# Substitutions in an antibody Fv modelled against the phosphocarrier protein HPr

The Fv covered a face of HPr, a phosphocarrier protein from Rhodospirillales, made up of helices, neighbouring strands and connecting loops. A hydrophobic patch lay within this face, bordered by polar and basic side chains. All structures were computed, and every statement about binding rests on a prediction rather than a measurement.

HPr sequence: MTIKKELEIINQRGLHARAASKLVDVVKKYKSRVTVSKSGQKVTGNSILGLMMLAAGFGDKVIFEVTGEDEQESFEAIKILINNRFDEE

Starting Fv: VH: QVQLLQSGAELVRPGASVTLSCKASGYTFTDYLIHWVKQTPVRGLDWIGAFNPENGLTASNQKVKGRAILTADKSSSTAYMELRSLTSEDSAVYYCTRMDFDDGKNVWGTGTTVTVSS VL: DVLMTQTPLSLPVSLGGQASISCRSSQSLQDSSAYEFFEWYLQKPGQSPKLLIYKVSNRASGVPDRFSGSGSGTDFTLKISRVETEDLGVYYCFQLVDTSATFGGGTKLEIK

Folding the sequences together gives this model.
């Protein structure tokens, strides 16, 4: 089963190095595989540099695909991180 | 068990192009970026760029922009770097490497020597 | 581009002695995410480079605890206690800022 959901980037700096690093930390806490897509470009959620190369900025919408036994828990953690603006402004 | 096997030495003329290969084994090829690094005795290690096999996105050094073309073949788990318009300054050893900044598990290829000679 | 200035260029040491290698960045890496990419590499003669330290101070798997990394801002240091013959080679610092990576110029560790 796969969760496929769109989330909006709402921190001012977008998916820069610090935000990407925090996202990778969340992704690696769970067993599920995560991929992140923007504008038809897809990256794995376990690569800080790969995530930065999406160039997702404030207001951009990105698609998360989460697949695994703990996919619900993984996605919920990702959603919380993003909705808390990666703990920045 | 993770390995990056690089193609053999190349002797090429100025103005020509060369394509270097980097065959990955022992892991899921599309899960990691492949980086390319140049090495000369004078300048040491010099980062060229990174390629994402999942989607084809690249990041590259501004100094090689437009001359270094990074690609891959997912079915053979092989990354490629094409260097165009070669000069003697391109004579070097070129490495591919799987860098992952998170857990300290990097893998380096064996290196390919390119010699540009008239 | 961020420049990395590495000193010294050549470092002769006695077996069992200590070595200290400095790397200075042309701009501050004080943003904690830039430290995520700061690394030290060793290239032994005839071999490919090998990761020693990642995230400024974390030893890669299999790296002895006589290697330690530290630093902040613009100044970073690799220290090697009780130098052994296996430590000979060229050491490089590495960093990545704004999707562009840079190596330092290298430090050749030699036995006196």
């Amino acid at each position: 089963m796969t969760i496929k959901k769109e989330l909006e980037i709402i921190n001012q700096r977008g998916l820069h190095a610090r935000a990407a690093s925090k996202l990778v930390d969340v992704v690696k806490k769970y067993k599920s595989r995560v991929t992140v897509s923007k504008s038809g470009q897809k990256v794995t959620g376990n690569s800080i540099l790969g995530l930065m190369m999406l160039a997702a900025g404030f207001g951009d919408k990105v698609i998360f695909e989460v697949t695994g036994e703990d996919e619900q828990e993984s996605f919920e953690a990702i959603k919380i991180l993003i909705n808390n603006r990666f703990d920045e402004e | 068990q993770v390995q990056l096997l690089q193609s053999g030495a190349e002797l090429v003329r100025p103005g020509a192009s060369v394509t270097l290969s980097c065959k990955a084994s022992g892991y899921t090829f599309t899960d990691y970026l492949i980086h390319w690094v140049k090495q000369t005795p004078v300048r040491g290690l010099d980062w060229i760029g990174a390629f994402n096999p999942e989607n084809g996105l690249t990041a590259s050094n501004q100094k090689v922009k437009g001359r270094a073309i990074l690609t891959a073949d997912k079915s053979s788990s092989t990354a490629y770097m094409e260097l165009r318009s070669l000069t003697s300054e391109d004579s070097a050893v070129y490495y591919c490497t799987r860098m992952d900044f998170d857990d300290g598990k990097n893998v380096w290829g064996t290196g390919t020597t390119v010699t540009v000679s008239s | 581009d961020v420049l990395m200035t590495q000193t010294p260029l050549s470092l002769p040491v006695s077996l069992g002695g200590q070595a200290s290698i400095s790397c200075r960045s042309s701009q501050s890496l004080q943003d904690s995410s830039a430290y995520e990419f700061f690394e030290w590499y060793l290239q032994k003669p005839g071999q490919s480079p090998k990761l020693l330290i990642y995230k400024v101070s974390n030893r890669a798997s299999g790296v002895p605890d006589r290697f330690s990394g530290s630093g902040s801002g613009t100044d970073f240091t690799l220290k090697i206690s009780r130098v052994e013959t296996e430590d000979l080679g060229v050491y490089y610092c590495f960093q990545l800022v704004d999707t562009s990576a840079t190596f330092g110029g290298g430090t050749k560790l030699e036995i006196k």

Numbering runs sequentially along each chain, without an antibody scheme. Binder residues are marked VH or VL, and unmarked residues belong to HPr. The hydrophobic patch comprised I48, L49, M52 and M53, with the strand segment Q41 to T44 on one side and the helix carrying A17 to K28 on the other. Each variant was built from, and compared with, the working design, meaning the best one up to that point.

## 1. VH positions 54 and 57

E to T at VH position 54 and L to G at VH position 57, both in CDR-H2, were predicted to weaken binding. VH E54 had rested against K42, and VH L57 against Q41 and M53. Shorter residues may have given up that contact, but the variant could not be placed reliably.

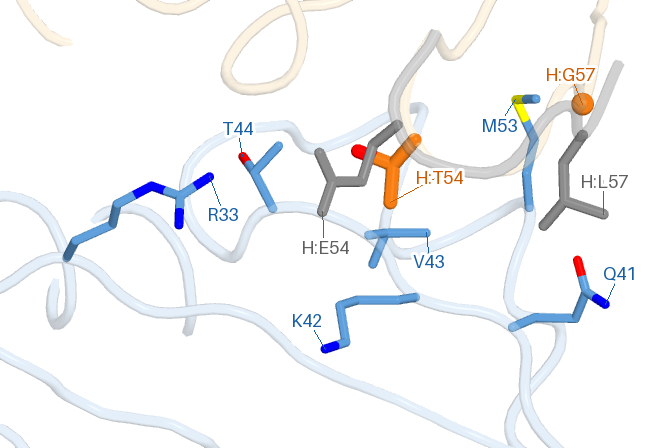
VH E54T and L57G near HPr R33, K42 and M53, with old side chains gray, new ones orange and target residues blue. Only one of the repeated predictions is pictured each time, with dashes for its possible hydrogen bonds; the text goes by what most predictions agree on, which may be fewer bonds.

## 2. VH position 55 and VL position 96

Predicted affinity fell with N to L at VH position 55 (CDR-H2) and L to N at VL position 96 (CDR-L3). VH N55 had hydrogen-bonded to the K42 backbone, which a leucine side chain cannot do, and VL L96 had given L49 a nonpolar partner. Either mismatch could have contributed, although the new pose was uncertain.

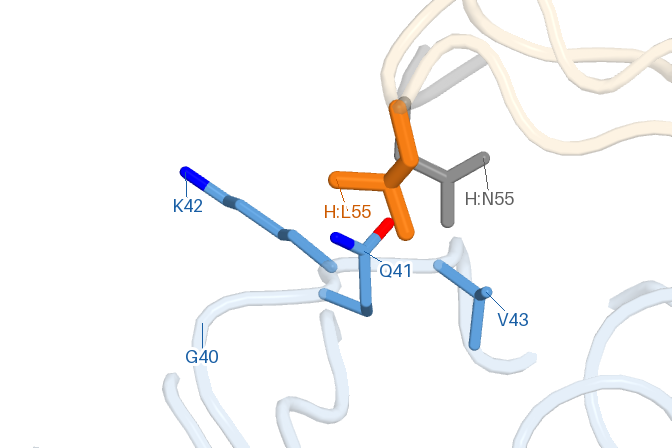
VH N55L near HPr Q41, K42 and V43, superposed on the earlier pose.

## 3. VL position 99

T to Q at VL position 99, in CDR-L3, was disfavored by the calculation. The threonine had lain against L49 and M52. Glutamine is longer and more flexible, but without a dependable pose the contacts offered no explanation.

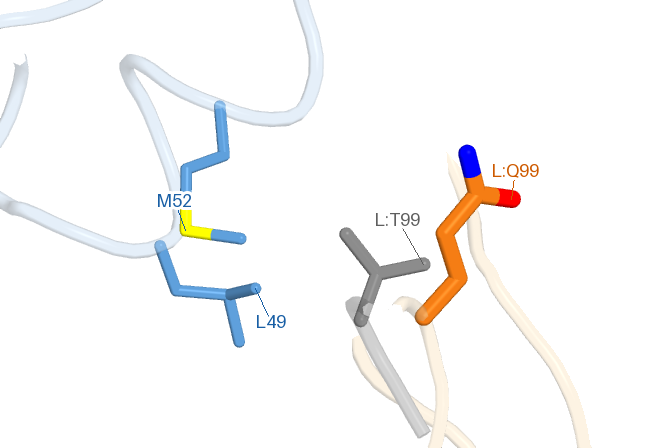
VL T99Q beside HPr L49 and M52, superposed on the earlier pose.

## 4. VL position 99

T to D at VL position 99 left predicted affinity about the same. A carboxylate is not a natural partner for L49 and M52, the threonine's neighbours, and the uncertain pose did not show how it was tolerated. The starting sequence remained the working design.

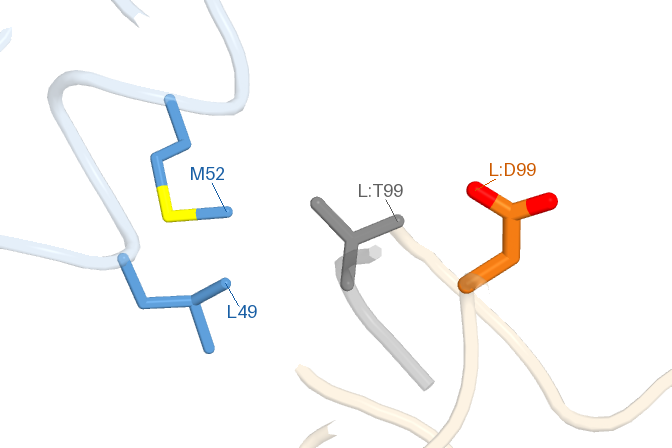
VL T99D beside HPr L49 and M52, superposed on the earlier pose.

## 5. VL position 33

The modelled interaction got weaker with S to M at VL position 33, in CDR-L1. The serine had touched R18, close to R13 and H16. A long nonpolar side chain may suit this polar, basic edge poorly, though its placement was unresolved.

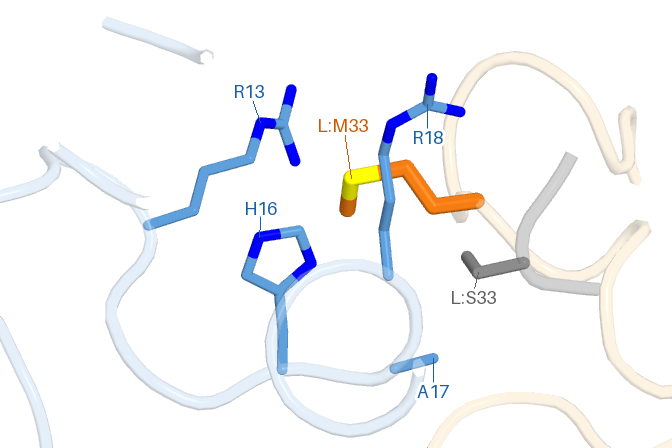
VL S33M near HPr R13, H16, A17 and R18.

## 6. VH position 50 and VL position 37

A to T at VH position 50 (CDR-H2), together with F to Y at VL position 37 (CDR-L1), was expected to hurt. VH A50 had only grazed L49, whereas VL F37 had nestled against A17, I48 and M52. Both substitutions added a hydroxyl near nonpolar surface, a possible cost that no reliable pose could confirm.

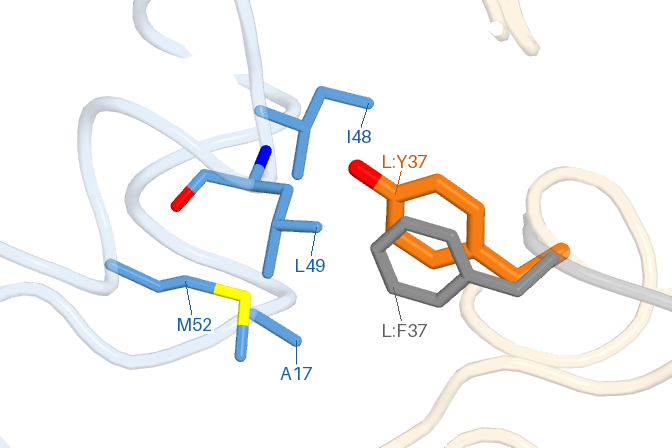
VL F37Y near HPr A17, I48, L49 and M52, superposed on the earlier pose.

## 7. VH position 57 and VL position 37

L to Y at VH position 57 and F to Y at VL position 37 were predicted to weaken binding. The former residues had met Q41 and M53, and A17, I48 and M52, respectively; the new contacts were unresolved. This repeat cast suspicion on tyrosine at VL position 37, although it was never tested alone.

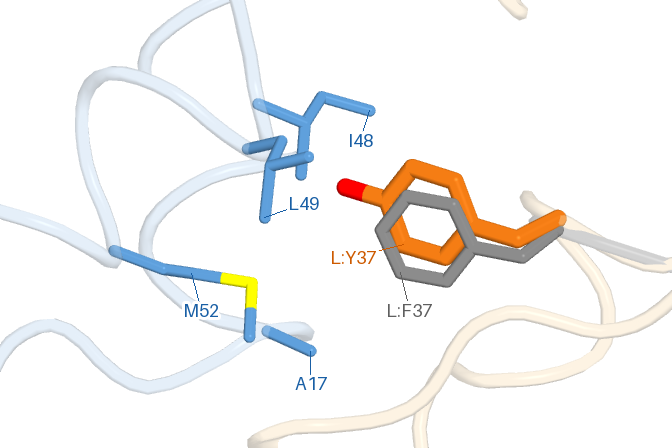
VL F37Y overlaid on the earlier pose, with HPr A17, I48, L49 and M52.

## 8. VH positions 35 and 57

The calculation disfavored H to Y at VH position 35 (CDR-H1) combined with L to F at VH position 57. VH H35 had been at the fringe of L49, and VH L57 beside Q41 and M53. The larger rings may have crowded the interface, but no trustworthy pose emerged.

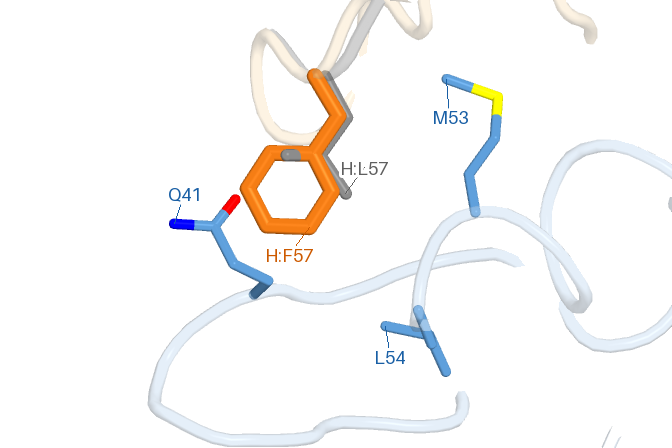
VH L57F near HPr Q41, M53 and L54, superposed on the earlier pose.

## 9. VH positions 52 and 54

With N to S at VH position 52 and E to D at VH position 54, predicted affinity fell. In CDR-H2, VH N52 had brushed K42 and V43, while VH E54 leaned on K42. The charge was preserved, so lost reach was a plausible cause, though the pose was uncertain. The working design was still the starting sequence.

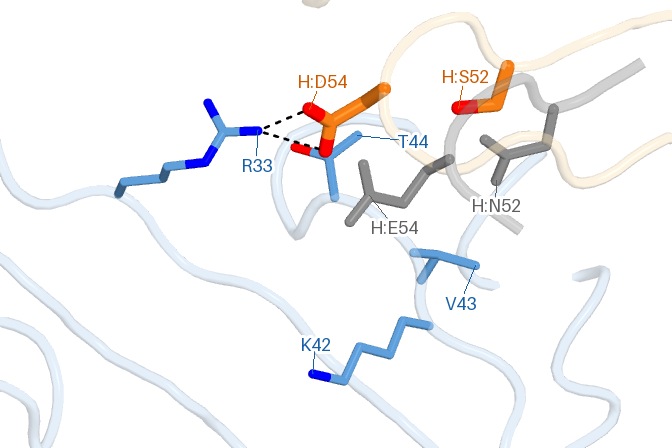
VH N52S and E54D near HPr R33, K42, V43 and T44.

## 10. VH positions 55 and 57

N to G at VH position 55 and N in place of L at VH position 57 were predicted to strengthen binding greatly. Where VH N55 had bonded to the K42 backbone, VH G55 made a backbone-to-backbone hydrogen bond. VH N57 kept the leucine's contact with M53 but not that with Q41.

New hydrogen bonds also joined VH N52 to the K42 backbone, VH T30 to R33, and VH D31 to T44 through a backbone group. Glycine, small and flexible, may have let CDR-H2 settle against the strand, although this variant did not separate the two substitutions. Both entered the working design.

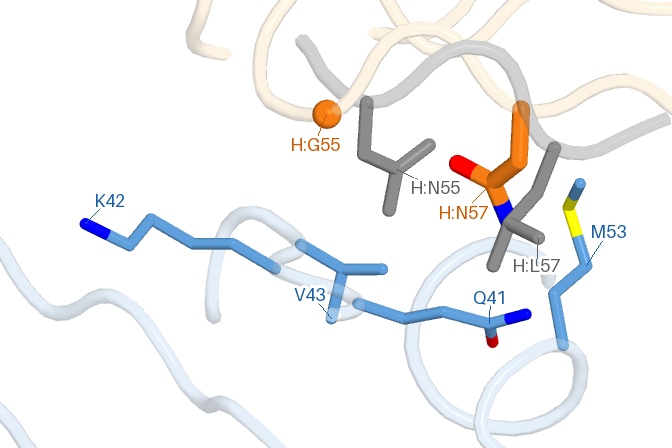
VH N55G and L57N beside HPr Q41, K42, V43 and M53.

## 11. VH positions 28 and 103

The modelled interaction got much weaker with T to V at VH position 28 (CDR-H1) and D to Y at VH position 103 (CDR-H3). VH V28 lost the threonine's marginal contact with R33. VH Y103 lay against K28 and hydrogen-bonded to D25, replacing the aspartate's salt bridge to K28. Contacts of VH E54 with T35 and VH D102 with V24 also disappeared. These losses apparently outweighed the new bond, and neither substitution was kept.

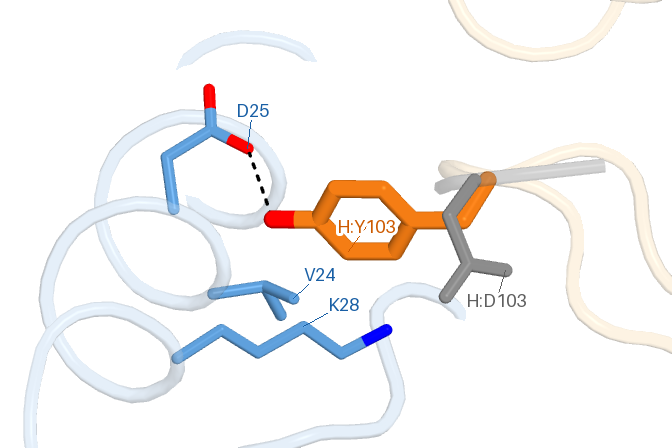
VH D103Y near HPr V24, D25 and K28.

## 12. VH position 59 and VL position 33

A to F at VH position 59 (CDR-H2) and S to E at VL position 33 made little difference to predicted affinity. Both original residues had made only glancing contact. VH F59 now covered L49 and M53, while VL E33 formed salt bridges with R13 and R18 and hydrogen bonds with H16 and the R18 backbone. VH L33, however, lost contact with G50. The cost of removing water from charged groups may have offset the gains, and the pair was not carried forward.

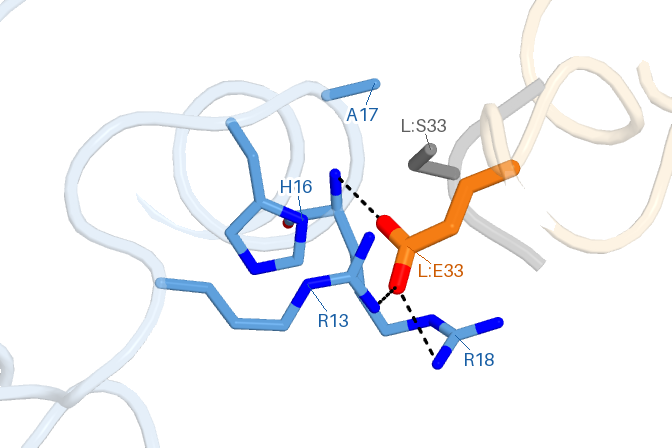
VL S33E among HPr R13, H16, A17 and R18.

## 13. VL positions 99 and 101

T to Q at VL position 99 with A to G at VL position 101, both in CDR-L3, was favored by the calculation. VL Q99 rested on L49 as the threonine had, and neither residue at VL position 101 touched HPr consistently, so contacts did not explain the gain. The glutamine alone had been disfavored in variant 3. The new glycine may have helped the loop accommodate it, or the altered CDR-H2 may have changed its setting. Both substitutions joined the working design.

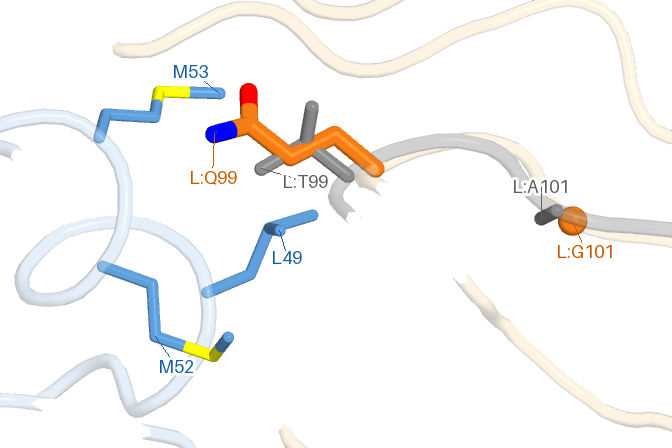
VL T99Q and A101G near HPr L49, M52 and M53.

## 14. VL positions 36 and 96

Predicted affinity fell sharply with E to S at VL position 36 (CDR-L1) and L to F at VL position 96. VL E36 had lain along A17, R18 and S21 and hydrogen-bonded to S21, whereas the shorter serine made no lasting contact. The bond from VL K55 to S21 was lost too. VL F96 still met L49, so the lost hold on the helix seemed the likelier cause, though a cost from the ring could not be excluded.

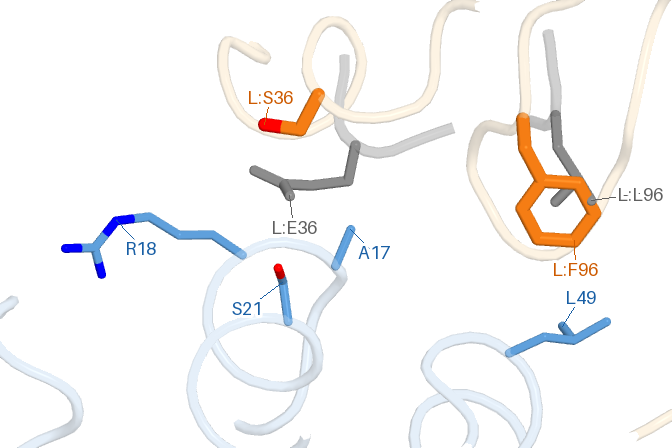
VL E36S and L96F with HPr A17, R18, S21 and L49.

## 15. VH position 102

D to I at VH position 102, in CDR-H3, was expected to hurt. The aspartate had touched V24 and formed a salt bridge with K28, while sitting close to the like-charged D25. Isoleucine removed that repulsion and contacted V24, K28 and I48, but the salt bridges from VH D100 and VH D103 to K28 vanished as well. Its nonpolar contact apparently did not repay these losses, and it was not kept.

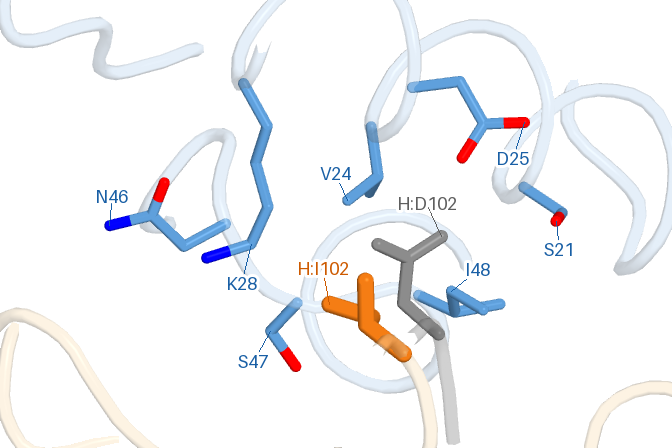
VH D102I near HPr V24, D25, K28 and I48.

## 16. VH position 102

D to Y at VH position 102 was predicted to strengthen binding. Like isoleucine, tyrosine contacted V24, K28 and I48 and gave up the same salt bridges. It also lay against D25 and hydrogen-bonded to it, and VL Q99 gained contact with M53. The comparison suggested that a broad ring with a polar tip suited this mixed surface, turning D25 from a repulsive neighbour into a partner. This variant became the working design.

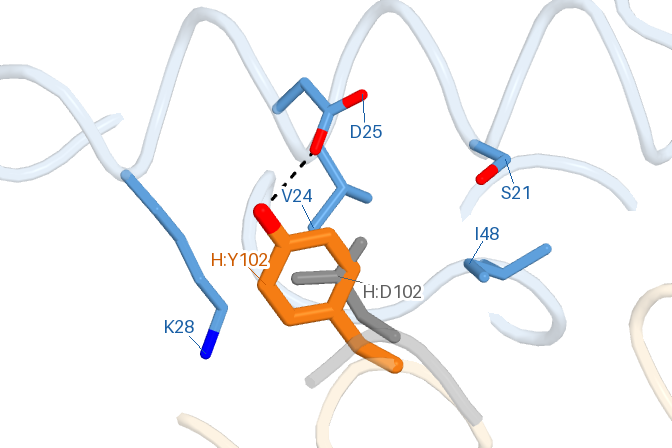
VH D102Y near HPr V24, D25, K28 and I48.

## 17. VH positions 55 and 57

The calculation strongly disfavored G to N at VH position 55 with N to M at VH position 57. VH M57 settled on M53, which the asparagine had by then only skimmed. VH N55 still bonded to the K42 backbone, but the backbone-to-backbone link was gone. VH N52 lost its bond to K42 and VL Q99 its contact with M53. A new bond from VH D31 to N46 apparently did not compensate.

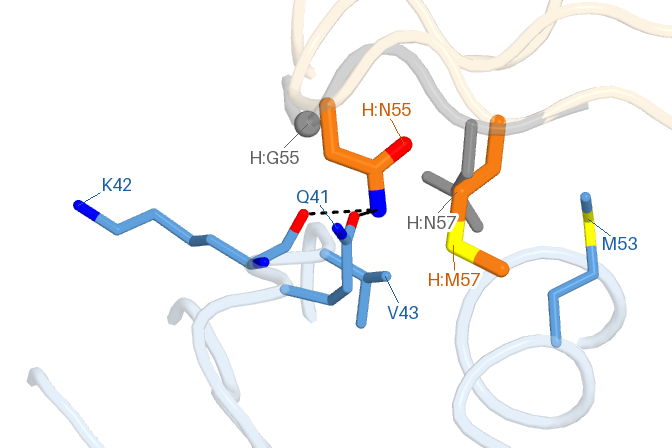
VH G55N and N57M beside HPr Q41, K42, V43 and M53.

## 18. VH position 55

G to N at VH position 55 alone made the modelled interaction much weaker. The backbone-to-backbone bond and the VH N52 bond to K42 were again lost, along with contacts of VH L33 with G50 and VH E54 with V43. VH N55 bonded to the K42 backbone, VH N57 to Q41, and VH D31 and VH Y32 reached N46, suggesting a shifted fit. This reversal isolated the glycine's importance in this background, and it was retained.

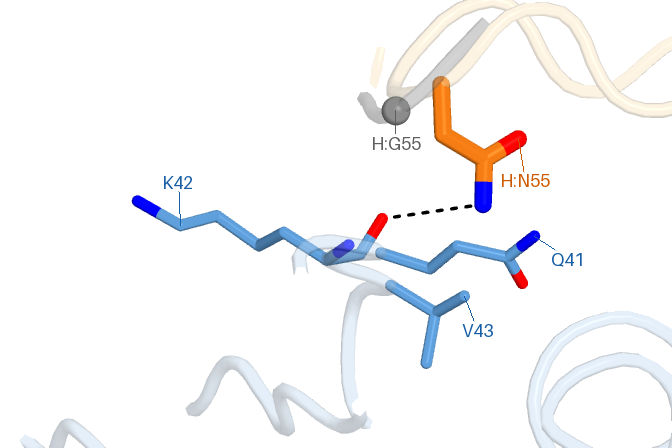
VH G55N beside HPr Q41, K42 and V43.

## The final design and what HPr favors

Variant 16 was the best overall, with a confidently modelled interface and a predicted affinity far above that of the start. It carried VH G55, VH N57, VH Y102, VL Q99 and VL G101.

Final Fv: VH: QVQLLQSGAELVRPGASVTLSCKASGYTFTDYLIHWVKQTPVRGLDWIGAFNPEGGNTASNQKVKGRAILTADKSSSTAYMELRSLTSEDSAVYYCTRMDFYDGKNVWGTGTTVTVSS VL: DVLMTQTPLSLPVSLGGQASISCRSSQSLQDSSAYEFFEWYLQKPGQSPKLLIYKVSNRASGVPDRFSGSGSGTDFTLKISRVETEDLGVYYCFQLVDQSGTFGGGTKLEIK

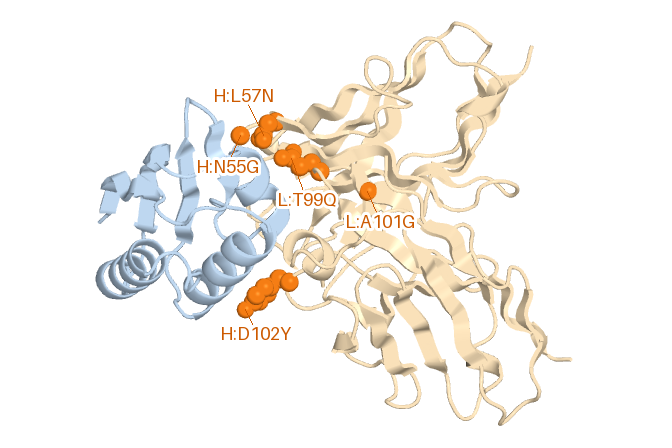
The final complex, with HPr pale blue, the Fv pale orange and side chains that differ from the start as orange spheres.

The predictions favored close backbone pairing at K42, with glycine at VH position 55 and a supporting hydrogen bond from VH N52. Nearby, R33 was held by polar VH T30 and acidic VH D31 and VH E54. At V24, D25, K28 and I48, they favored an aromatic hydrogen-bond donor at VH position 102 over an acidic or purely aliphatic residue.

The hydrophobic patch was covered by nonpolar VH L33, VL F37 and VL L96, with VL Q99 favored in the company of VL G101. The helix and adjacent loop took polar partners: VL E36 and VL K55 at S21, and VL S33 at R13 and H16.

The calculations argued against asparagine at VH position 55, isoleucine at VH position 102 and methionine at VL position 33. On the weaker evidence of paired substitutions, they also disfavored shortening VH E54 or VL E36, rings at VH position 57, and tyrosine at VL position 37 or VH position 103. Added contacts alone did not reliably raise predicted affinity, so each needed weighing against those lost elsewhere.